Interviewer: A helix on our target, a polymerase beta nucleotidyltransferase domain-containing protein from Eubacteriales, presents a phenylalanine between a leucine and an isoleucine. The binder facing it is a nanobody.

The target sequence is: MVYTLNQIQSMTIPVFKANGIVKAIIFGSYAKGIATEDSDIDICIDSQGKLKGLDFIGLSEDIRKKLQKEVDLIDITHIDNNSKVEQEIKNTGVIIYEV

The starting nanobody is: QVQLVESGGGLVQPGGSLRLSCVASGFTFSTIEANWFRQAPGKEREFVAGVFLKDGEKYYADSVKGRFTVSRDDAKNTVYLQMNSLKPEDTGVYYCKRYDLQQPRMLWGQGTQVTVSS

A model of the two together, with the target as the first chain:
Amino acid sequence: MVYTLNQIQSMTIPVFKANGIVKAIIFGSYAKGIATEDSDIDICIDSQGKLKGLDFIGLSEDIRKKLQKEVDLIDITHIDNNSKVEQEIKNTGVIIYEV
Amino acid sequence: QVQLVESGGGLVQPGGSLRLSCVASGFTFSTIEANWFRQAPGKEREFVAGVFLKDGEKYYADSVKGRFTVSRDDAKNTVYLQMNSLKPEDTGVYYCKRYDLQQPRMLWGQGTQVTVSS
């Protein structure tokens, strides 16, 4: 199944709220509109540095179970300046949650 | 191209030890996160242990805490899982999962079988 961004947003907002996430950005193939049934869902989150270790893994697994698709979750604080992932998020990212 | 290869699995008696290896090519450890997952037949995949390679912080599932240790050898691009005091419940295929921040995508190894049995 290939989700729409609206479907992903609807299904993930409660999980982001429950985990204190302040911003979530989809990037990669879903953000570019070229996702296939085998595509992972790429999400960058901002937790203001509060979500780490097992809590971060738990969030990732909760989203994976909810969507029944692999999720590549990254924290915005772990992205190196001028990296390829930073550039992709800036150029193609779509905000799906923001407080 | 980047590939992950796990090794070190096998058959071991309860109370025994094994050391798993996850070897990667083309990574620097400062740019990747490394996690170990396991899956028994008919069960969902579960997290075991991991390390944020950028700052070296380690984290463990409650079921393995105090028995398993994750470590790394940056010169060999290798992440290890030392498994001590093994129990039959630890049986499963162990997978290494690492995120490549330079080419943003998740990579999985093929898995290595661990069997803890009398």

How do they meet?

Designer: That residue, Phe56, forms a hydrophobic patch with the target's Gly53, Leu54 and Ile57, which the nanobody's CDR2 loop covers. CDR3 reaches the target's strand from Asp72 to Ile74 and a helix carrying Lys84 and Val85. Numbering is sequential along each chain, with no antibody scheme. All structures and outcomes here are computed predictions about the interface, not measurements.

Interviewer: The first trial changes the binder's phenylalanine 52 to tyrosine. What happens?

Designer: Phe52, in CDR2, rests against the target's Phe56 and His78. With tyrosine, predicted affinity falls. No reliable pose emerges, so I can only infer that the added hydroxyl is awkward to bury.

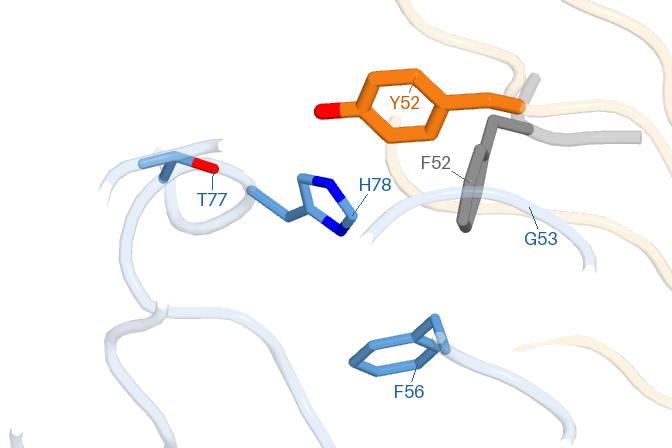
Phenylalanine 52 to tyrosine, with the old side chain gray, the new one orange, and target residues, including Phe56 and His78, blue. Each close-up shows one of several predicted models, with close polar atoms joined by dashes; a bond that most other predictions lack is treated as absent in the text.

Interviewer: And lysine 54 to glutamate, in the same loop?

Designer: Lys54 forms a salt bridge with the target's Asp80. The mutant is far less likely to bind, by the model, and has no dependable placement. Reversing the charge probably turns attraction into repulsion.

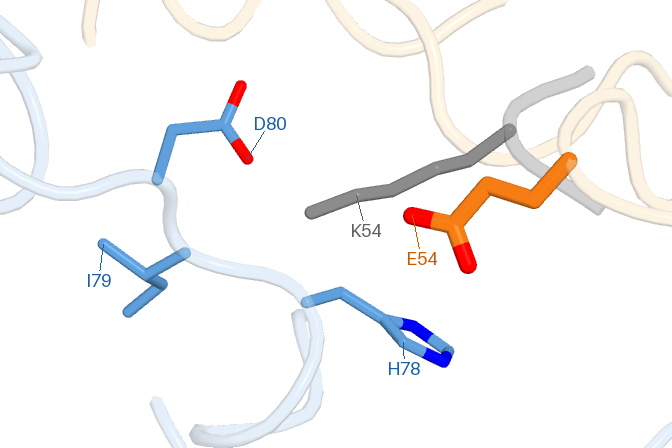
Lysine 54 to glutamate, beside target His78, Ile79 and Asp80.

Interviewer: What about tyrosine 59 to asparagine with proline 104 to isoleucine?

Designer: Tyr59, in CDR2, covers the target's Gly53, Leu54 and Ile57, while Pro104, in CDR3, meets its Lys84 and Val85. The modelled interaction gets weaker. Ile104 additionally reaches target Phe27 and Glu88, but Asn59 loses Ile57. Uncovering that hydrophobic residue may outweigh the gain, though the mutations cannot be separated.

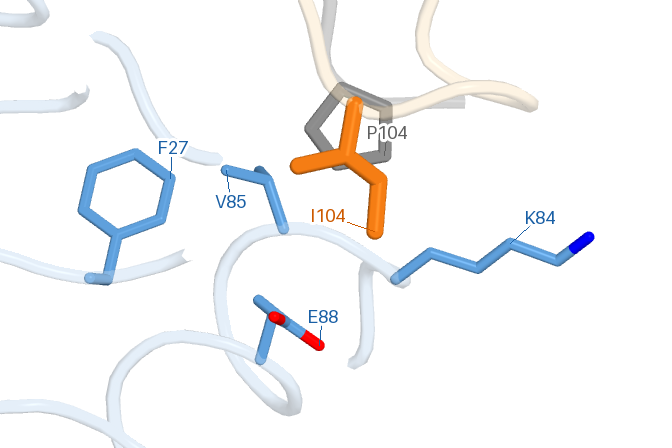
Proline 104 to isoleucine, with target Phe27, Lys84, Val85 and Glu88.

Interviewer: Next comes glutamate 33 to valine with tyrosine 59 to phenylalanine.

Designer: Glu33, in CDR1, only grazes the target's Phe56, and Tyr59 lies on the adjoining patch. The pair is predicted to impair binding. Without a trustworthy pose, I cannot say which mutation is responsible.

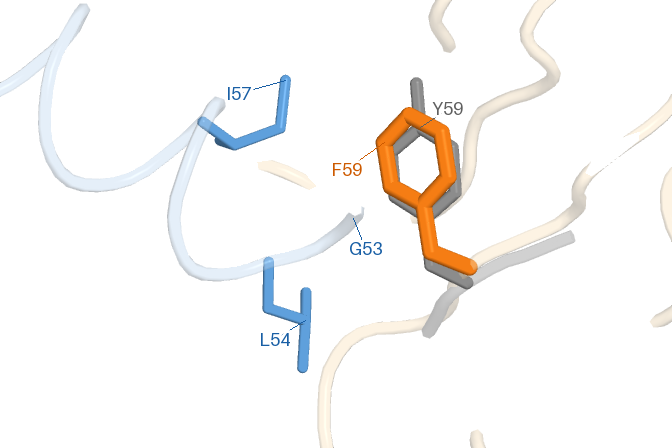
Tyrosine 59 to phenylalanine, against target Gly53, Leu54 and Ile57.

Interviewer: How about tyrosine 59 to valine, alone?

Designer: This replaces the ring on that patch with a small branched side chain, and predicted affinity drops. The pose is uncertain, but valine, although hydrophobic, is probably too short to cover the same surface.

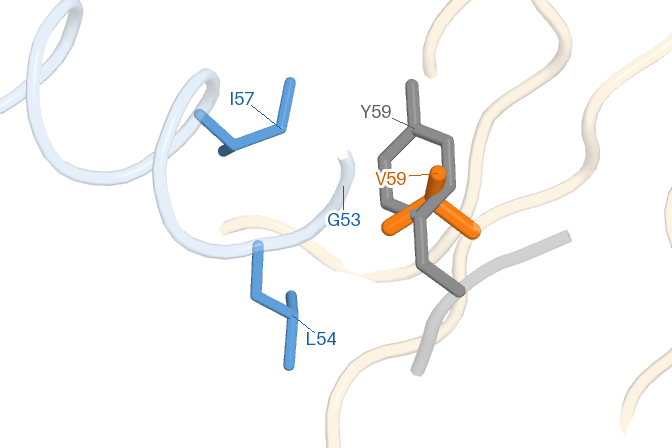
Tyrosine 59 to valine, near target Gly53, Leu54 and Ile57.

Interviewer: And tyrosine 59 to threonine?

Designer: The same ring goes, and the modelled interaction gets much weaker, again with no settled pose. Threonine is about valine's size, and its hydroxyl likely suits a nonpolar surface even less.

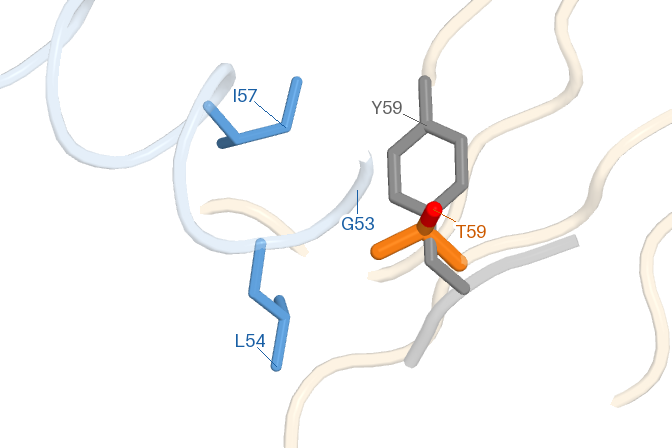
Tyrosine 59 to threonine, near target Gly53, Leu54 and Ile57.

Interviewer: What does asparagine 35 to tyrosine do?

Designer: Asn35, in CDR1, just brushes the target's Ile57. Predicted affinity falls sharply, and the model cannot place the binder with confidence. I suspect there is too little room for an aromatic ring.

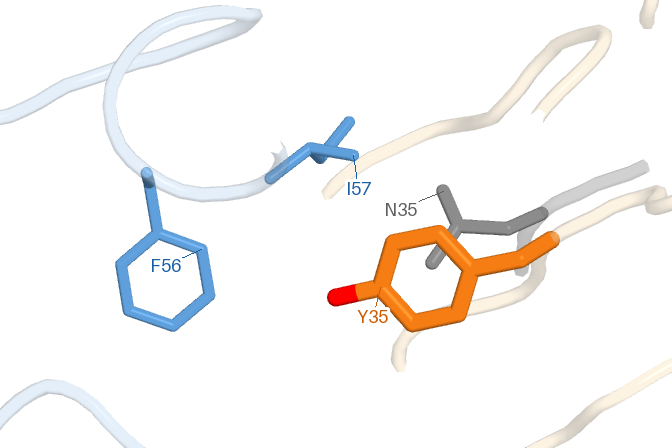
Asparagine 35 to tyrosine, with target Phe56 and Ile57.

Interviewer: In CDR3, what of glutamine 102 to aspartate with methionine 106 to tyrosine?

Designer: Gln102 hardly reaches the target's Lys84. Met106 lies against target Asp72 and hydrogen-bonds to it through its own backbone. The pair is predicted to improve binding, and it replaces the starting design as the running best. Tyr106 keeps those contacts and adds a hydrogen bond to the backbone of target Leu73, while Asp102 stays marginal. That bond is a plausible cause, though a negative charge near Lys84 could also help.

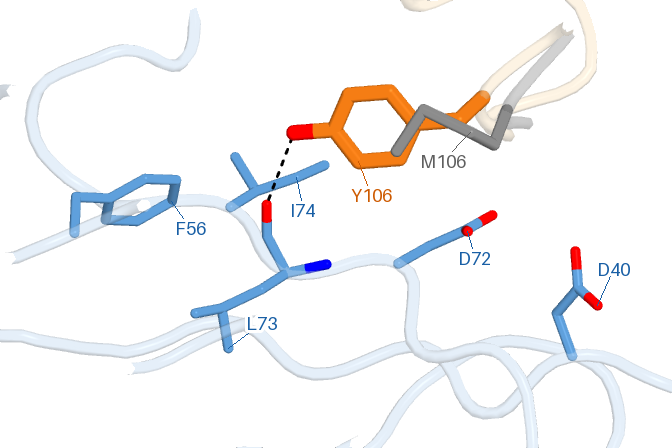
Methionine 106 to tyrosine, along target Asp72, Leu73 and Ile74.

Interviewer: On that background, how does isoleucine 32 to arginine fare?

Designer: Ile32, in CDR1, nestles against the target's Ile74 and His78. The modelled interaction gets weaker. Arg32 finds no stable partner, and binder Lys54 loses its salt bridge, although the backbone of Asp102 gains a hydrogen bond to target Lys84. The spot seems to suit compact hydrophobic packing.

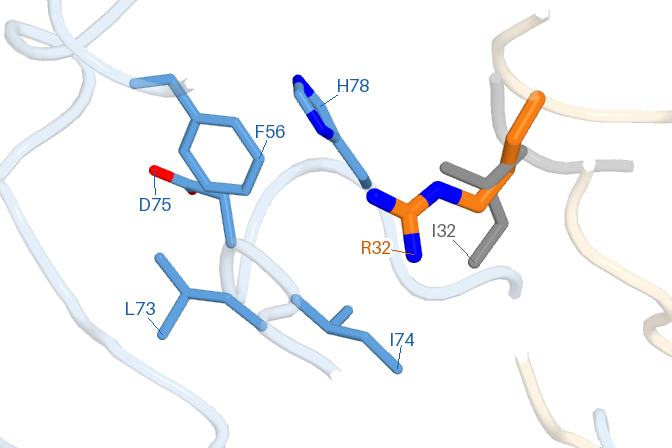
Isoleucine 32 to arginine, near target Phe56, Ile74 and His78.

Interviewer: And tyrosine 99 to phenylalanine with aspartate 102 to glutamate?

Designer: Tyr99, in CDR3, contacts the target's Ile74, and Asp102 skims its Lys84. Predicted affinity falls. Phe99 keeps Ile74 and Glu102 even gains a salt bridge with Lys84, while framework Arg45 stops touching target Arg64. The contacts do not clearly explain the decline.

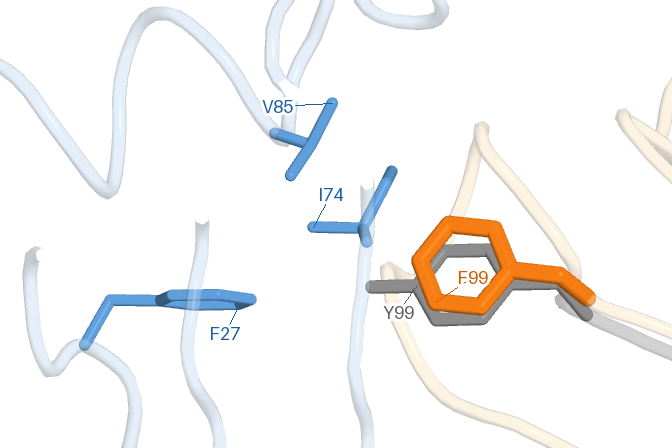
Tyrosine 99 to phenylalanine, among target Phe27, Ile74 and Val85.

Interviewer: What about glutamate 33 to aspartate?

Designer: Glu33 makes only glancing contact with the target's Phe56. The mutant is more likely to bind, by the model, and becomes the running best. Asp33 is just as peripheral, but binder Glu57 gains a hydrogen bond to the backbone of target Gly53. The shorter side chain may act indirectly, letting CDR2 settle.

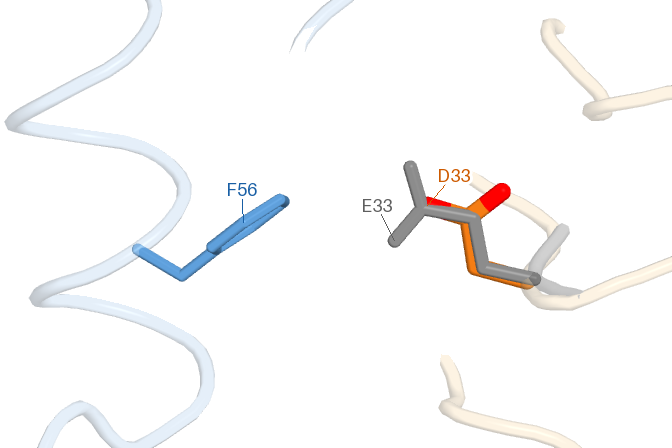
Glutamate 33 to aspartate, beside target Phe56.

Interviewer: Next is proline 104 to alanine.

Designer: In the running best, Pro104 sits against the target's Val85. The mutation is predicted to impair binding. Alanine keeps that contact and framework Phe37 gains one with target Glu61, but binder Phe52 and Glu57 both lose target Gly53. Proline's rigidity may help hold the whole binder in position.

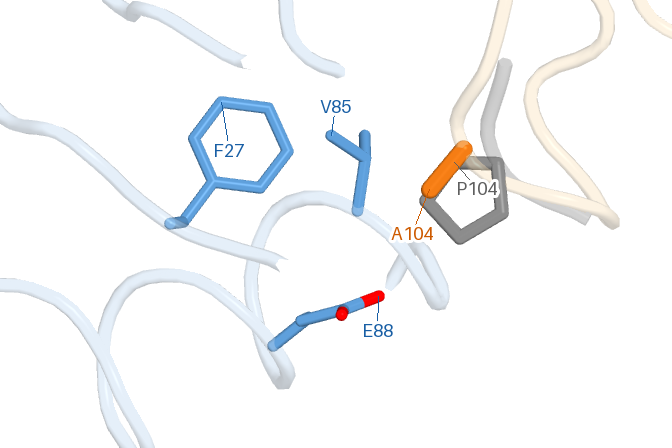
Proline 104 to alanine, with target Phe27, Val85 and Glu88.

Interviewer: And tyrosine 99 to arginine?

Designer: Tyr99 now spans the target's Ile74 and Val85. Predicted affinity falls steeply. Arginine keeps Ile74 and hydrogen-bonds to the backbone of target Leu73, but gives up Val85. Binder Ile32 also loses its packing, and Glu57 its hydrogen bond. A charge in this hydrophobic cluster probably disrupts its neighbours.

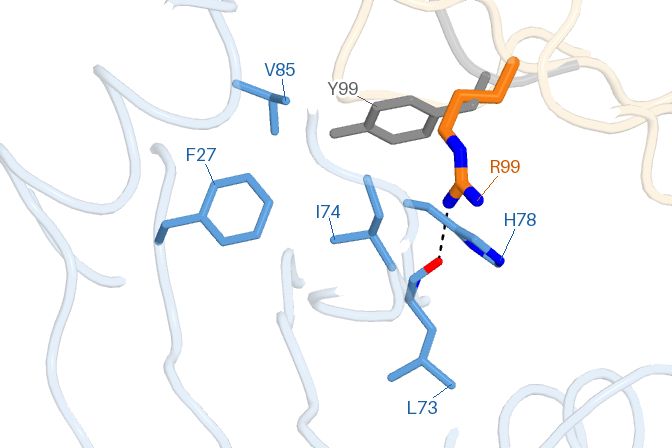
Tyrosine 99 to arginine, among target Leu73, Ile74, His78 and Val85.

Interviewer: What about tyrosine 99 to asparagine?

Designer: That removes the same bridging ring, and the design is far less likely to bind, by the model. No pose is convincing, but asparagine is presumably too small and polar to fill the space.

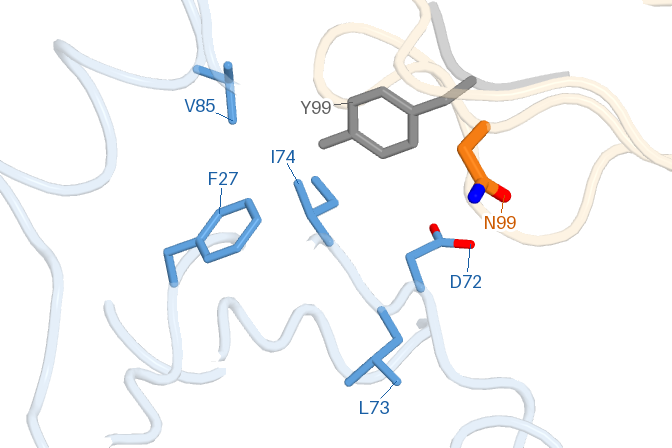
Tyrosine 99 to asparagine, near target Phe27, Ile74 and Val85.

Interviewer: How does asparagine 35 to isoleucine do?

Designer: Asn35 still scarcely meets the target's Ile57. The modelled interaction gets stronger, so the mutation joins the running best. Ile35 packs against Ile57, although framework Glu44 loses its salt bridge with target Lys65. A medium-sized hydrophobic side chain seems to fill a gap that tyrosine would overfill.

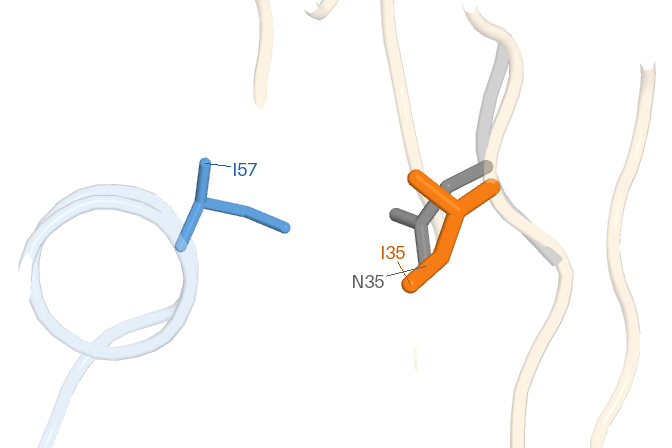
Asparagine 35 to isoleucine, beside target Ile57.

Interviewer: What about tyrosine 59 to aspartate with tyrosine 106 to phenylalanine?

Designer: Tyr59 covers the target's hydrophobic patch, and Tyr106 bonds to its Asp72 and Leu73. The pair is predicted to impair binding severely, and the pose is unresolved. Either could contribute: aspartate brings charge to a nonpolar surface, and phenylalanine lacks the hydroxyl that likely bonds to Leu73.

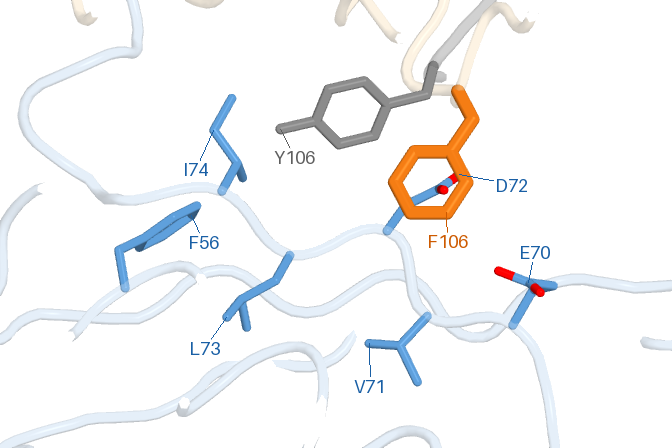
Tyrosine 106 to phenylalanine, along target Asp72, Leu73 and Ile74.

Interviewer: And aspartate 102 to asparagine with tyrosine 106 to arginine?

Designer: Asp102 is at the fringe of the target's Lys84, while Tyr106 holds the target's strand. The modelled interaction gets much weaker, with no credible pose to inspect. Losing the tyrosine's fit is my guess, but removing the negative charge may matter too.

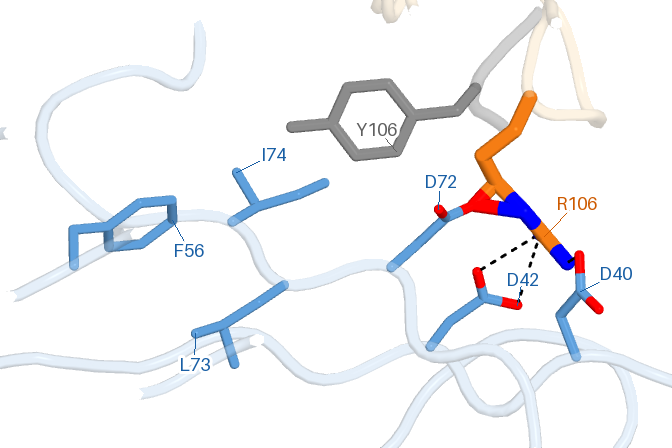
Tyrosine 106 to arginine, near target Asp40, Asp42, Asp72 and Leu73.

Interviewer: What happens with isoleucine 32 to leucine and tyrosine 59 to threonine?

Designer: Ile32 touches the target's Ile74 and His78, and Tyr59 its Gly53, Leu54 and Ile57. Predicted affinity falls a long way. Leu32 loses His78, Thr59 loses Ile57, and binder Glu57 loses its hydrogen bond. Threonine is also costly alone in the earlier trial, so leucine's share is unclear.

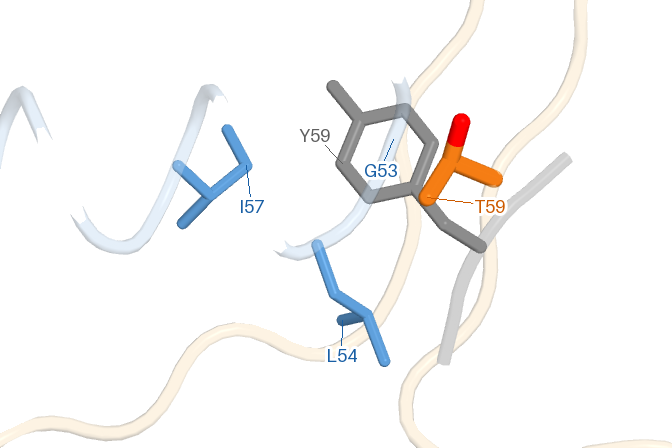
Tyrosine 59 to threonine, facing target Gly53, Leu54 and Ile57.

Interviewer: And tyrosine 59 to phenylalanine with leucine 101 to valine?

Designer: Tyr59 lies on that same patch, and Leu101, in CDR3, leans on the target's Val85. Predicted affinity rises, making this the running best. Phe59 preserves the ring's contacts. Val101 touches target Ser83 and Val85 and forms a backbone-to-backbone hydrogen bond with Val85, perhaps because a shorter side chain lets the loop approach. Neither mutation is isolated, and Phe59 also appears in an unfavorable pair, so credit remains open.

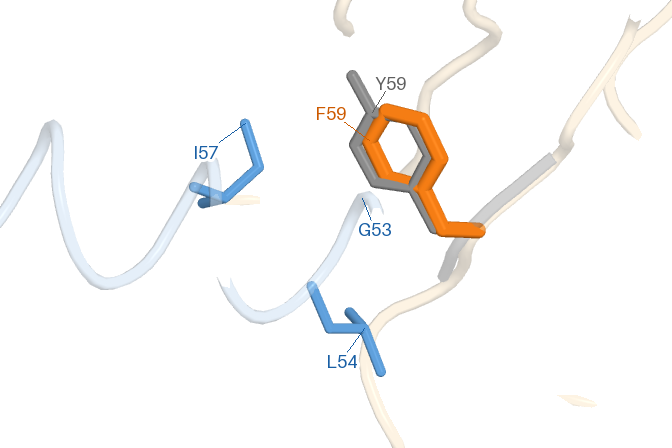
Tyrosine 59 to phenylalanine, facing target Gly53, Leu54 and Ile57.

Interviewer: Which design is best overall?

Designer: That one, which is far more likely to bind than the start, by the model. It carries Asp33, Ile35, Phe59, Val101, Asp102 and Tyr106, and its interface is confidently predicted.

Its sequence is: QVQLVESGGGLVQPGGSLRLSCVASGFTFSTIDAIWFRQAPGKEREFVAGVFLKDGEKFYADSVKGRFTVSRDDAKNTVYLQMNSLKPEDTGVYYCKRYDVDQPRYLWGQGTQVTVSS

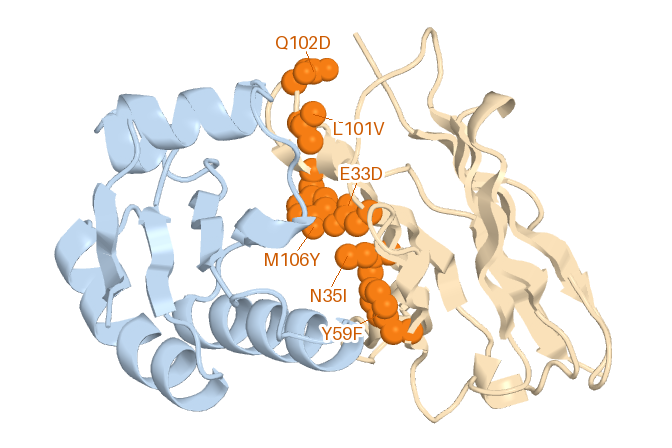
The final complex, with the target pale blue, the binder pale orange, and side chains that differ from the start as orange spheres.

Interviewer: So what does this target want from a binder?

Designer: The predictions favor well-fitted hydrophobic cover for the target's helix from Gly53 to Ile57. On the binder, that means phenylalanine at 52, an aromatic ring at 59 and isoleucine at 35, alongside framework Phe47. Binder Ile32 and Tyr99 cover a second patch, formed by target Ile74, His78 and Val85, with Val101 and Pro104 also meeting Val85.

They also favor hydrogen bonds to the target's backbone: from binder Tyr106 to Leu73, Val101 to Val85, and Glu57 to Gly53, the last appearing with aspartate at 33. Lysine is preferred over glutamate at 54, where it ends up bonding to the backbone of target Thr77. Framework Arg45 pairs with target Glu61 and Glu70, though no trial tests it.

The predictions disfavor small or charged replacements for the rings at 59 and 99, arginine at 32, tyrosine at 35 or 52, and giving up Pro104. Both pairs that replace Tyr106 fare much worse as well. Finally, a new salt bridge or hydrogen bond does not assure higher predicted affinity, especially when packing is lost elsewhere.